Student: The target is a DUF4312 family protein from Selenomonadaceae: MFIVHEEVLQIEGTGETEKESFQDIFSRIKPELEKKYPGILLQIEPKKMDIKDAVISVHTERFLGMLFPRKRKLYKITAEITVKLSVFLTDTIKYRHEEEKLSVVQHILEMR

The starting design is a 78-residue minibinder: QEQEEELLKLAMLAFIEYMIEYYKKYIKKLERLIEFFAKYPNGSPDNRRALREAKEERSRAQREYDRFVREQRELERR

The predicted pose of the binder on its target:
């Protein structure tokens, strides 16, 4: 049985470039949903991203004390990600004799 | 305003790249599921349904992958 619904996440990502900030955002999608839905096997399909805020911070980093100051940039981007959540429950798999089959399906869905 | 448009283009490209990799991995997972259900010896109605659903989902995922690849090429031309 598939249980399917859409959810909107607000995620903040950071990086020294805009691209790194977006990559940071995407890397946070799965952990954020796993906190909210612990122990549930999820297939997470991102559908849409909307940028809500983008900030650049510039600060001076000191190298070798005060001898070689350098400016460093930090991008902070906040986005809303719309995701479609699917739970791959195989309730067509009967209780006891299908435990091994369910374990294989779960392993396949958890592959990197 | 010009900076905002550039940020949006970068965001779109970054998202498209992420989605291409997402569907590439998802298609692999679905192919593994299809193999698993196809090898089940009993041919039970539950297994046949699971196999059909996995094949249908793989076809949908392939269409989405192809769409994002097309969108990437179009956006990179701009």
């Amino acid at each position: 049985m598939f249980i399917v619904h859409e959810e909107v996440l607000q995620i903040e990502g950071t990086g020294e470039t805009e691209k790194e900030s977006f990559q940071d955002i995407f890397s946070r999608i799965k952990p954020e949903l796993e906190k909210k839905y612990p122990g549930i096997l999820l297939q997470i399909e991102p559908k849409k991203m909307d940028i809500k805020d983008a900030v650049i911070s510039v600060h001076t980093e000191r190298f070798l004390g005060m001898l070689f100051p350098r400016k460093r940039k930090l991008y902070k981007i906040t986005a809303e990600i719309t995701v479609k959540l699917s739970v791959f429950l195989t309730d067509t798999i009967k209780y006891r004799h299908e435990e091994e089959k369910l374990s294989v399906v779960q392993h396949i869905l958890e592959m990197r | 305003q010009e900076q905002e448009e550039e940020l949006l283009k970068l965001a779109m490209l970054a998202f498209i790249e992420y989605m291409i990799e997402y569907y590439k991995k998802y298609i692999k997972k679905l192919e593994r599921l299809i193999e698993f259900f196809a090898k089940y010896p009993n041919g039970s109605p539950d297994n046949r349904r699971a196999l059909r659903e996995a094949k249908e989902e793989r076809s949908r995922a392939q269409r989405e992958y192809d769409r994002f690849v097309r969108e990437q090429r179009e956006l990179e031309r701009r």

Where do they meet?

Tutor: Mostly along the binder's first helix, which runs past the target's Phe22 and Phe26, crosses the strand around Pro46, and reaches the helix bearing Val105. The binder's second helix lies near target Glu45. These structures and binding effects are all predicted, with no binder made or tested. Each candidate is compared with the template, the best design so far.

Student: Say we change binder Leu7 to Phe. Gain, loss, or no real change in binding?

Tutor: A predicted gain. Leucine touches target Glu18 and Phe22; the ring keeps both and reaches Ile51, Ala54 and Ile77, probably filling a hydrophobic patch more fully. This becomes the template.

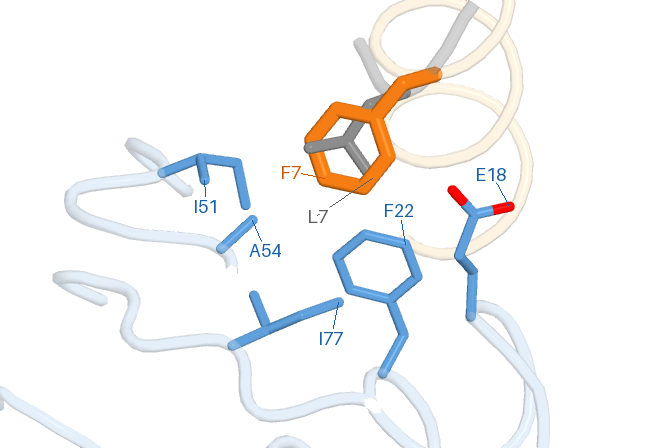
Leu7 to Phe, old side chain gray and new orange, with target Glu18, Phe22, Ile51, Ala54 and Ile77 in blue. These views use one predicted model apiece and draw its polar contacts as dashes; the text follows the consensus of the predictions, so the two can differ.

Student: What does Arg60 to Tyr, on the second helix, do to the interaction?

Tutor: Nothing notable; it is predicted to hold. Arginine forms a salt bridge with target Glu45 but sits near the positive Lys47 and Lys84. Tyrosine hydrogen-bonds to Glu45 and Lys47, perhaps an even trade. The template keeps arginine.

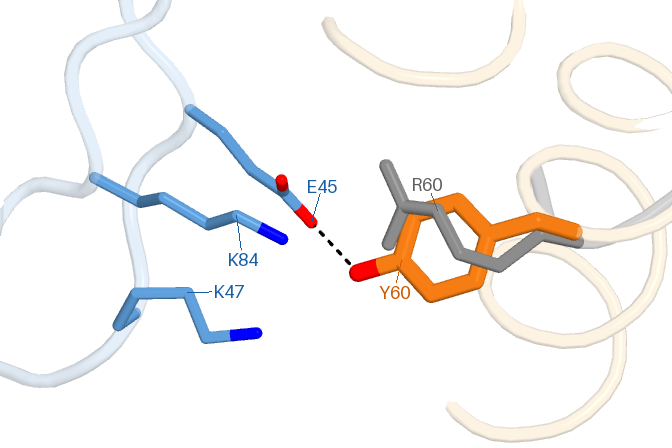
Arg60 to Tyr, with target Glu45, Lys47 and Lys84.

Student: Does the Tyr22 to Asn candidate hold on more tightly?

Tutor: Seemingly not; its modelled grip loosens. Asparagine preserves the hydrogen bonds to target Gln43 and the Ile44 backbone, but loses the ring's packing against Ile44, Glu45 and Pro46. That packing appears to matter.

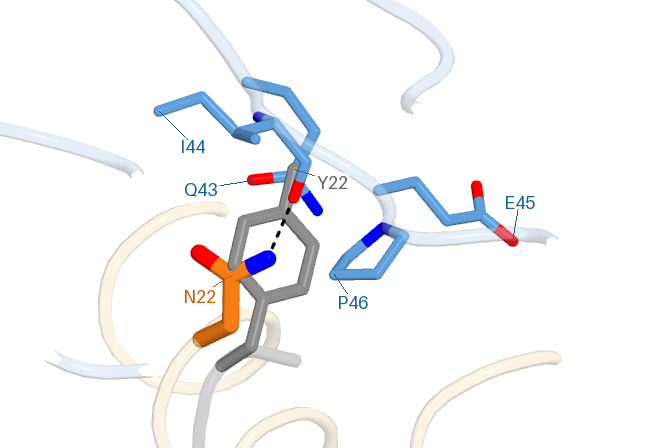
Tyr22 to Asn, with target Gln43, Ile44, Glu45 and Pro46.

Student: In which direction do Ala11 to Phe and Met19 to Trp together push binding?

Tutor: Sharply downward, in the prediction. Ala11 rests against target Phe22 and Ile51, and Met19 against Pro46. The larger rings may not fit, but no reliable complex emerges, and neither can be blamed alone.

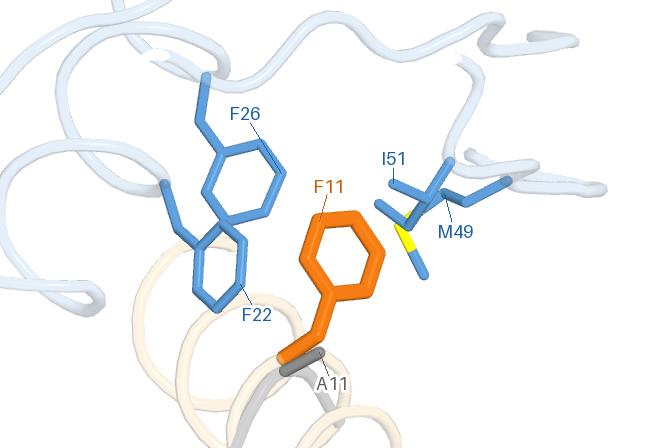
Ala11 to Phe, with target Phe22, Phe26, Met49 and Ile51.

Student: Suppose we change Arg60 to Ser. Gain, loss, or neither?

Tutor: A large predicted loss, with no dependable binding arrangement to inspect. Arginine and tyrosine both reach target Glu45, so serine may simply be too short.

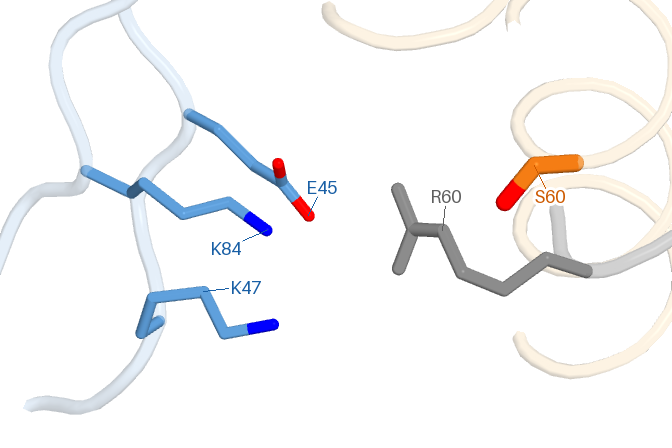
Arg60 to Ser, with target Glu45, Lys47 and Lys84.

Student: Tell me what Tyr23 to Leu does to the interaction.

Tutor: It is expected to loosen it. Tyrosine lies against target Glu45 and hydrogen-bonds to it. Leucine, shorter and without a hydroxyl, makes no lasting contact, again suggesting that Glu45 is worth engaging.

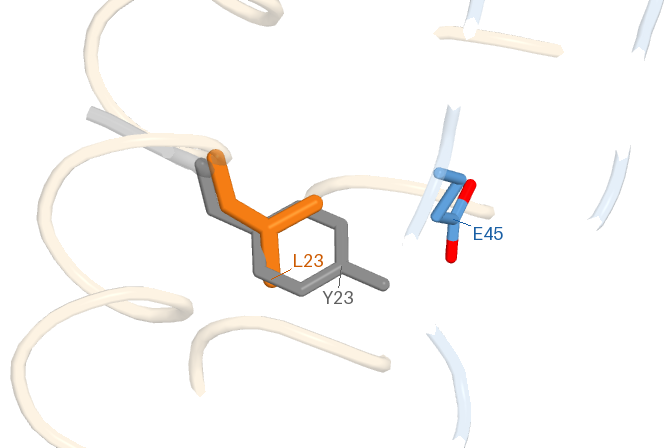
Tyr23 to Leu, with target Glu45.

Student: Does a candidate with Phe15 to Arg and Tyr22 to Phe grip more tightly?

Tutor: Seemingly not; its predicted grip is far looser, and its placement is uncertain. Phe15 covers target Phe26 and the stretch from Pro46 to Met49, where burying a charge could be costly. But binder position 22 also loses its hydroxyl, so the causes are entangled.

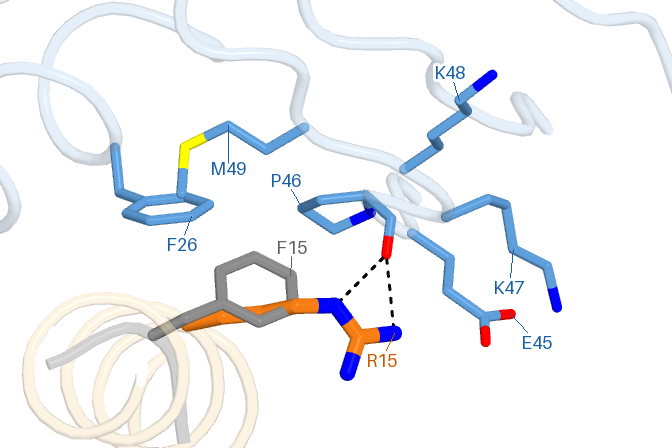
Phe15 to Arg, with target Phe26 and Glu45 through Met49.

Student: Which way does Ala14 to Leu push binding?

Tutor: Upward, as modelled. Alanine touches only target Phe22, while leucine also reaches Lys19. The added packing apparently outweighs the loss of binder Tyr22's hydrogen bonds. Leu14 joins Phe7 in the template.

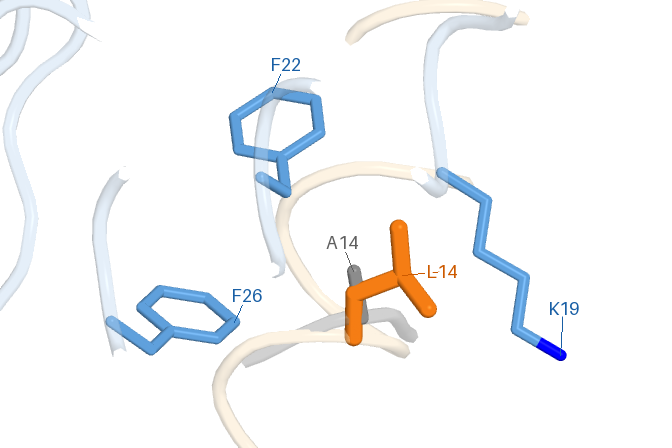
Ala14 to Leu, with target Lys19, Phe22 and Phe26.

Student: Say we combine Tyr22 to Thr with Arg49 to Ala. Gain, loss, or no real change?

Tutor: A computed loss. Threonine keeps contact with target Pro46 but gives up Ile44 and Glu45. Binder position 49, on the second helix, has no stable contact either way, so the missing ring is the likelier cause, though it isn't isolated here.

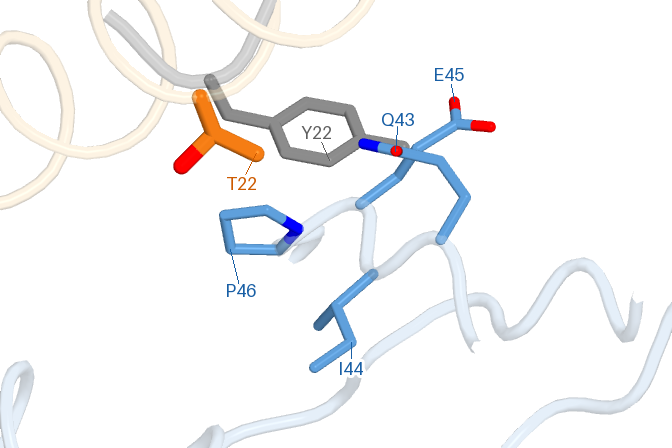
Tyr22 to Thr, with target Gln43, Ile44, Glu45 and Pro46.

Student: What does Phe7 to Ser do to the interaction?

Tutor: It loosens the predicted interaction greatly. Serine hydrogen-bonds to target Glu18 but abandons Phe22, Ile51, Ala54 and Ile77. A polar bond seems a poor substitute for covering that greasy patch.

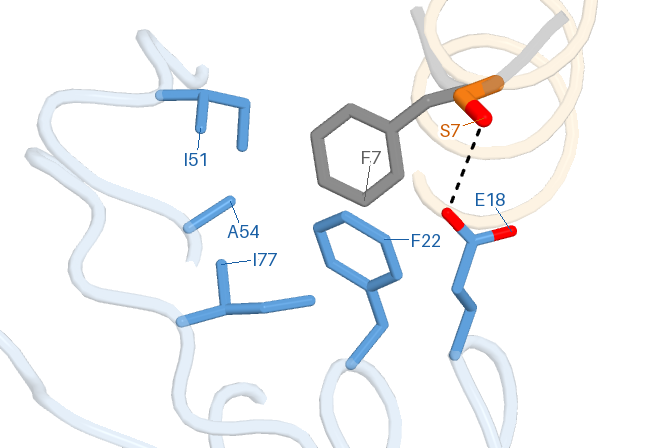
Phe7 to Ser, with target Glu18, Phe22, Ile51, Ala54 and Ile77.

Student: With Met19 to Gln and Tyr26 to Asn, does the binder hold on more tightly?

Tutor: Seemingly yes, by prediction. Glutamine retains methionine's contact with target Pro46, and its amide adds hydrogen bonds to the backbone of Pro46 and Lys47. Asn26 only grazes target Gln43, where tyrosine rested. The new bonds are a plausible cause, but the changes arrive together, and both enter the template.

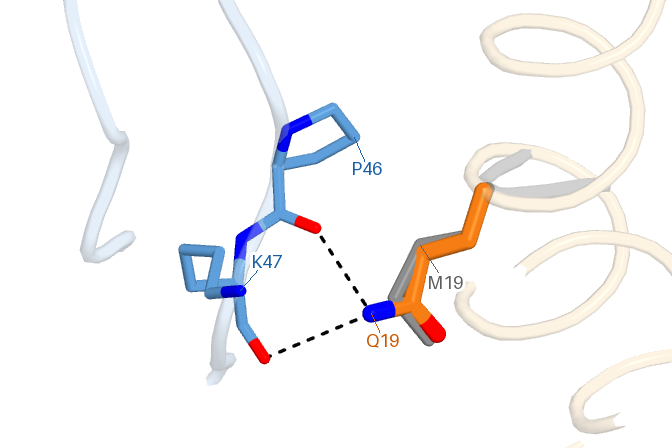
Met19 to Gln, with target Pro46 and Lys47.

Student: In which direction does Gln19 to Leu push binding?

Tutor: Steeply downward, as computed. Leucine still touches target Pro46, but its side chain cannot hydrogen-bond to the backbone. This suggests the strand offers backbone groups that favor a polar partner.

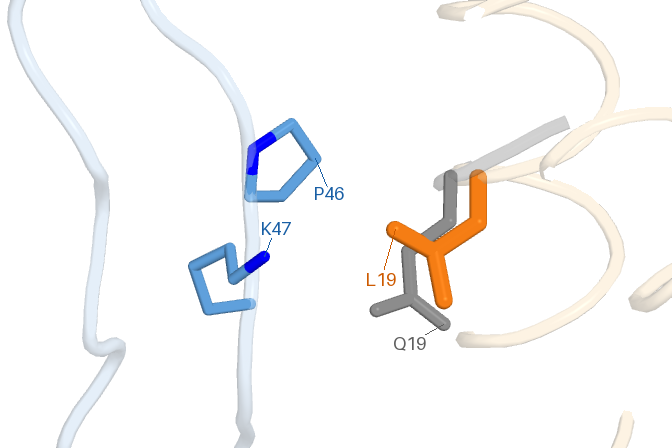
Gln19 to Leu, with target Pro46 and Lys47.

Student: Suppose we introduce Phe15 to Leu and Leu33 to His. Gain, loss, or neither?

Tutor: A large predicted loss. Leu15 keeps target Phe26, Lys48 and Met49 but loses Pro46, Lys47 and Ile81. His33 leaves target Val105 and Ile108 for Phe88 and a hydrogen bond to His107, and the binder shifts. Disturbing either hydrophobic anchor could be responsible.

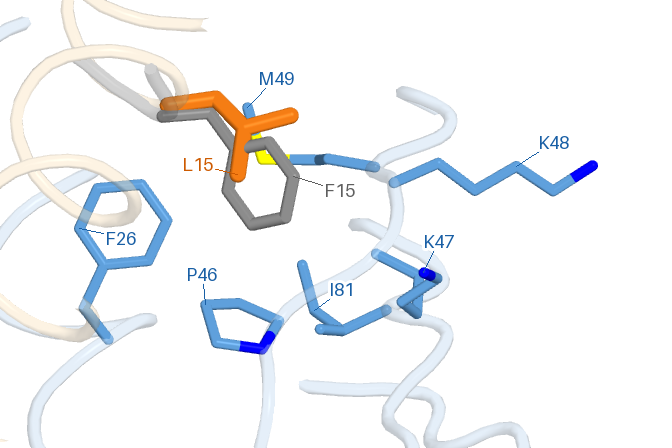
Phe15 to Leu, with target Phe26, Pro46 through Met49, and Ile81.

Student: Tell me what Ala11 to Asn with Arg32 to Trp does.

Tutor: It loosens the modelled interaction. Asn11 touches target Phe22 as alanine does. Trp32 keeps target Met111 but trades Ile108 for Val104 and a hydrogen bond to His107. Meanwhile, binder Lys29 loses its bonds to the backbone of target Leu109 and Met111, and binder Leu33 leaves Val105. The bulky ring may unsettle its neighbors, though Asn11 could contribute.

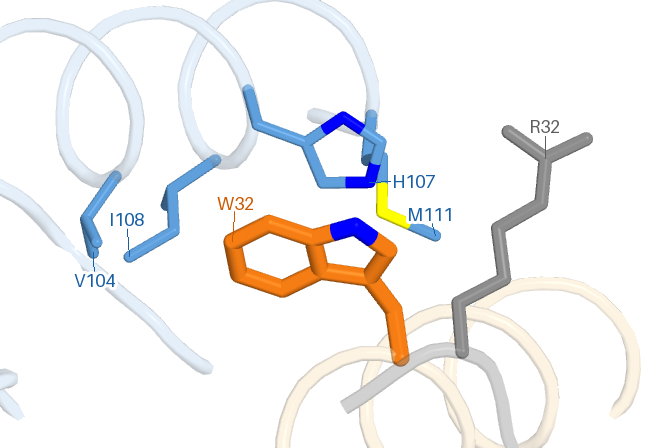
Arg32 to Trp, with target Val104, His107, Ile108 and Met111.

Student: Does the candidate with Phe7 to Pro and Phe36 to Met hold more tightly?

Tutor: Seemingly not; its predicted grip loosens. Pro7 leaves the hydrophobic patch, only brushing target Glu18, and may strain the helix. Met36 loses the ring's hold on target Lys101, Val104 and Val105. Binder Lys29's backbone bonds go too, and either change could explain the decline.

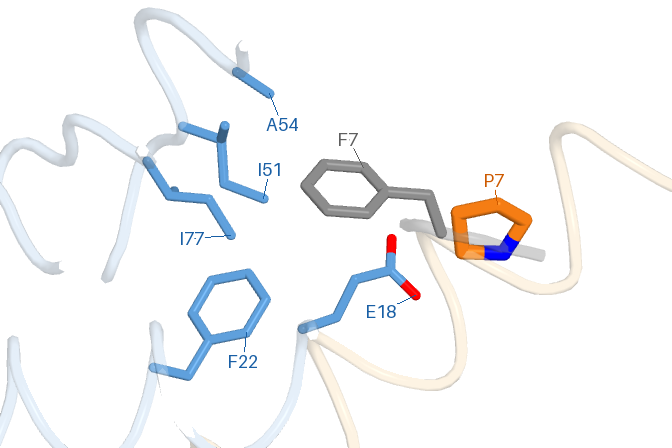
Phe7 to Pro, with target Glu18, Phe22, Ile51, Ala54 and Ile77.

Student: Which way do Phe36 to Tyr and Lys39 to Arg push binding?

Tutor: Nowhere much; predicted binding stays put. Tyr36 still lies against target Lys101 and Val104, though not Val105, and neither residue at binder position 39 makes lasting contact. These conservative swaps seem tolerated, and the template stands.

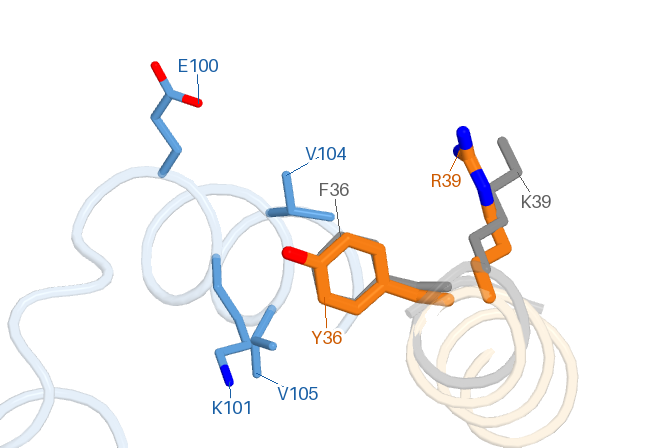
Phe36 to Tyr and Lys39 to Arg, with target Glu100, Lys101, Val104 and Val105.

Student: Which design comes out best overall?

Tutor: The one carrying Leu7 to Phe, Ala14 to Leu, Met19 to Gln and Tyr26 to Asn. It is predicted to bind far better than the start, with a confidently modelled interface: QEQEEEFLKLAMLLFIEYQIEYYKKNIKKLERLIEFFAKYPNGSPDNRRALREAKEERSRAQREYDRFVREQRELERR

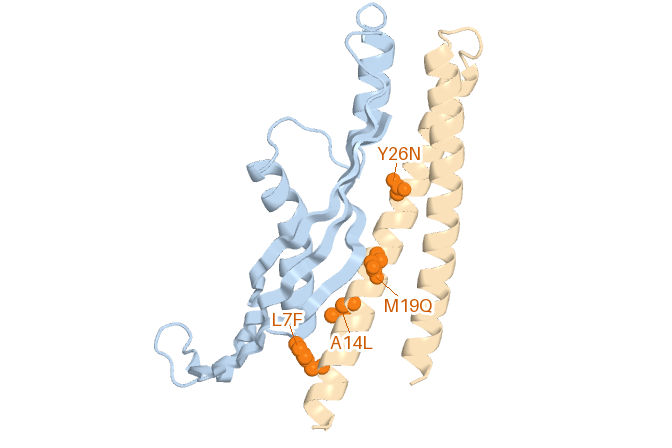
The final complex, target pale blue and binder pale orange, with side chains that differ from the start as orange spheres.

Student: So what does this target want from a binder?

Tutor: The predictions favor hydrophobic coverage along the binder's first helix: Phe7 and Leu14 around target Phe22, and Tyr22's ring over the strand. Binder Phe15, Leu33, an aromatic residue at 36 and a small one at 11 also look useful, though that evidence comes from paired changes.

They also favor polar groups with enough reach: binder Gln19 for the backbone of target Pro46 and Lys47, and binder Tyr23 plus arginine or tyrosine at 60 for target Glu45. They argue against small side chains at binder positions 7, 22 and 60, and against leucine at 19 or 23, where it removes hydrogen bonds to the target.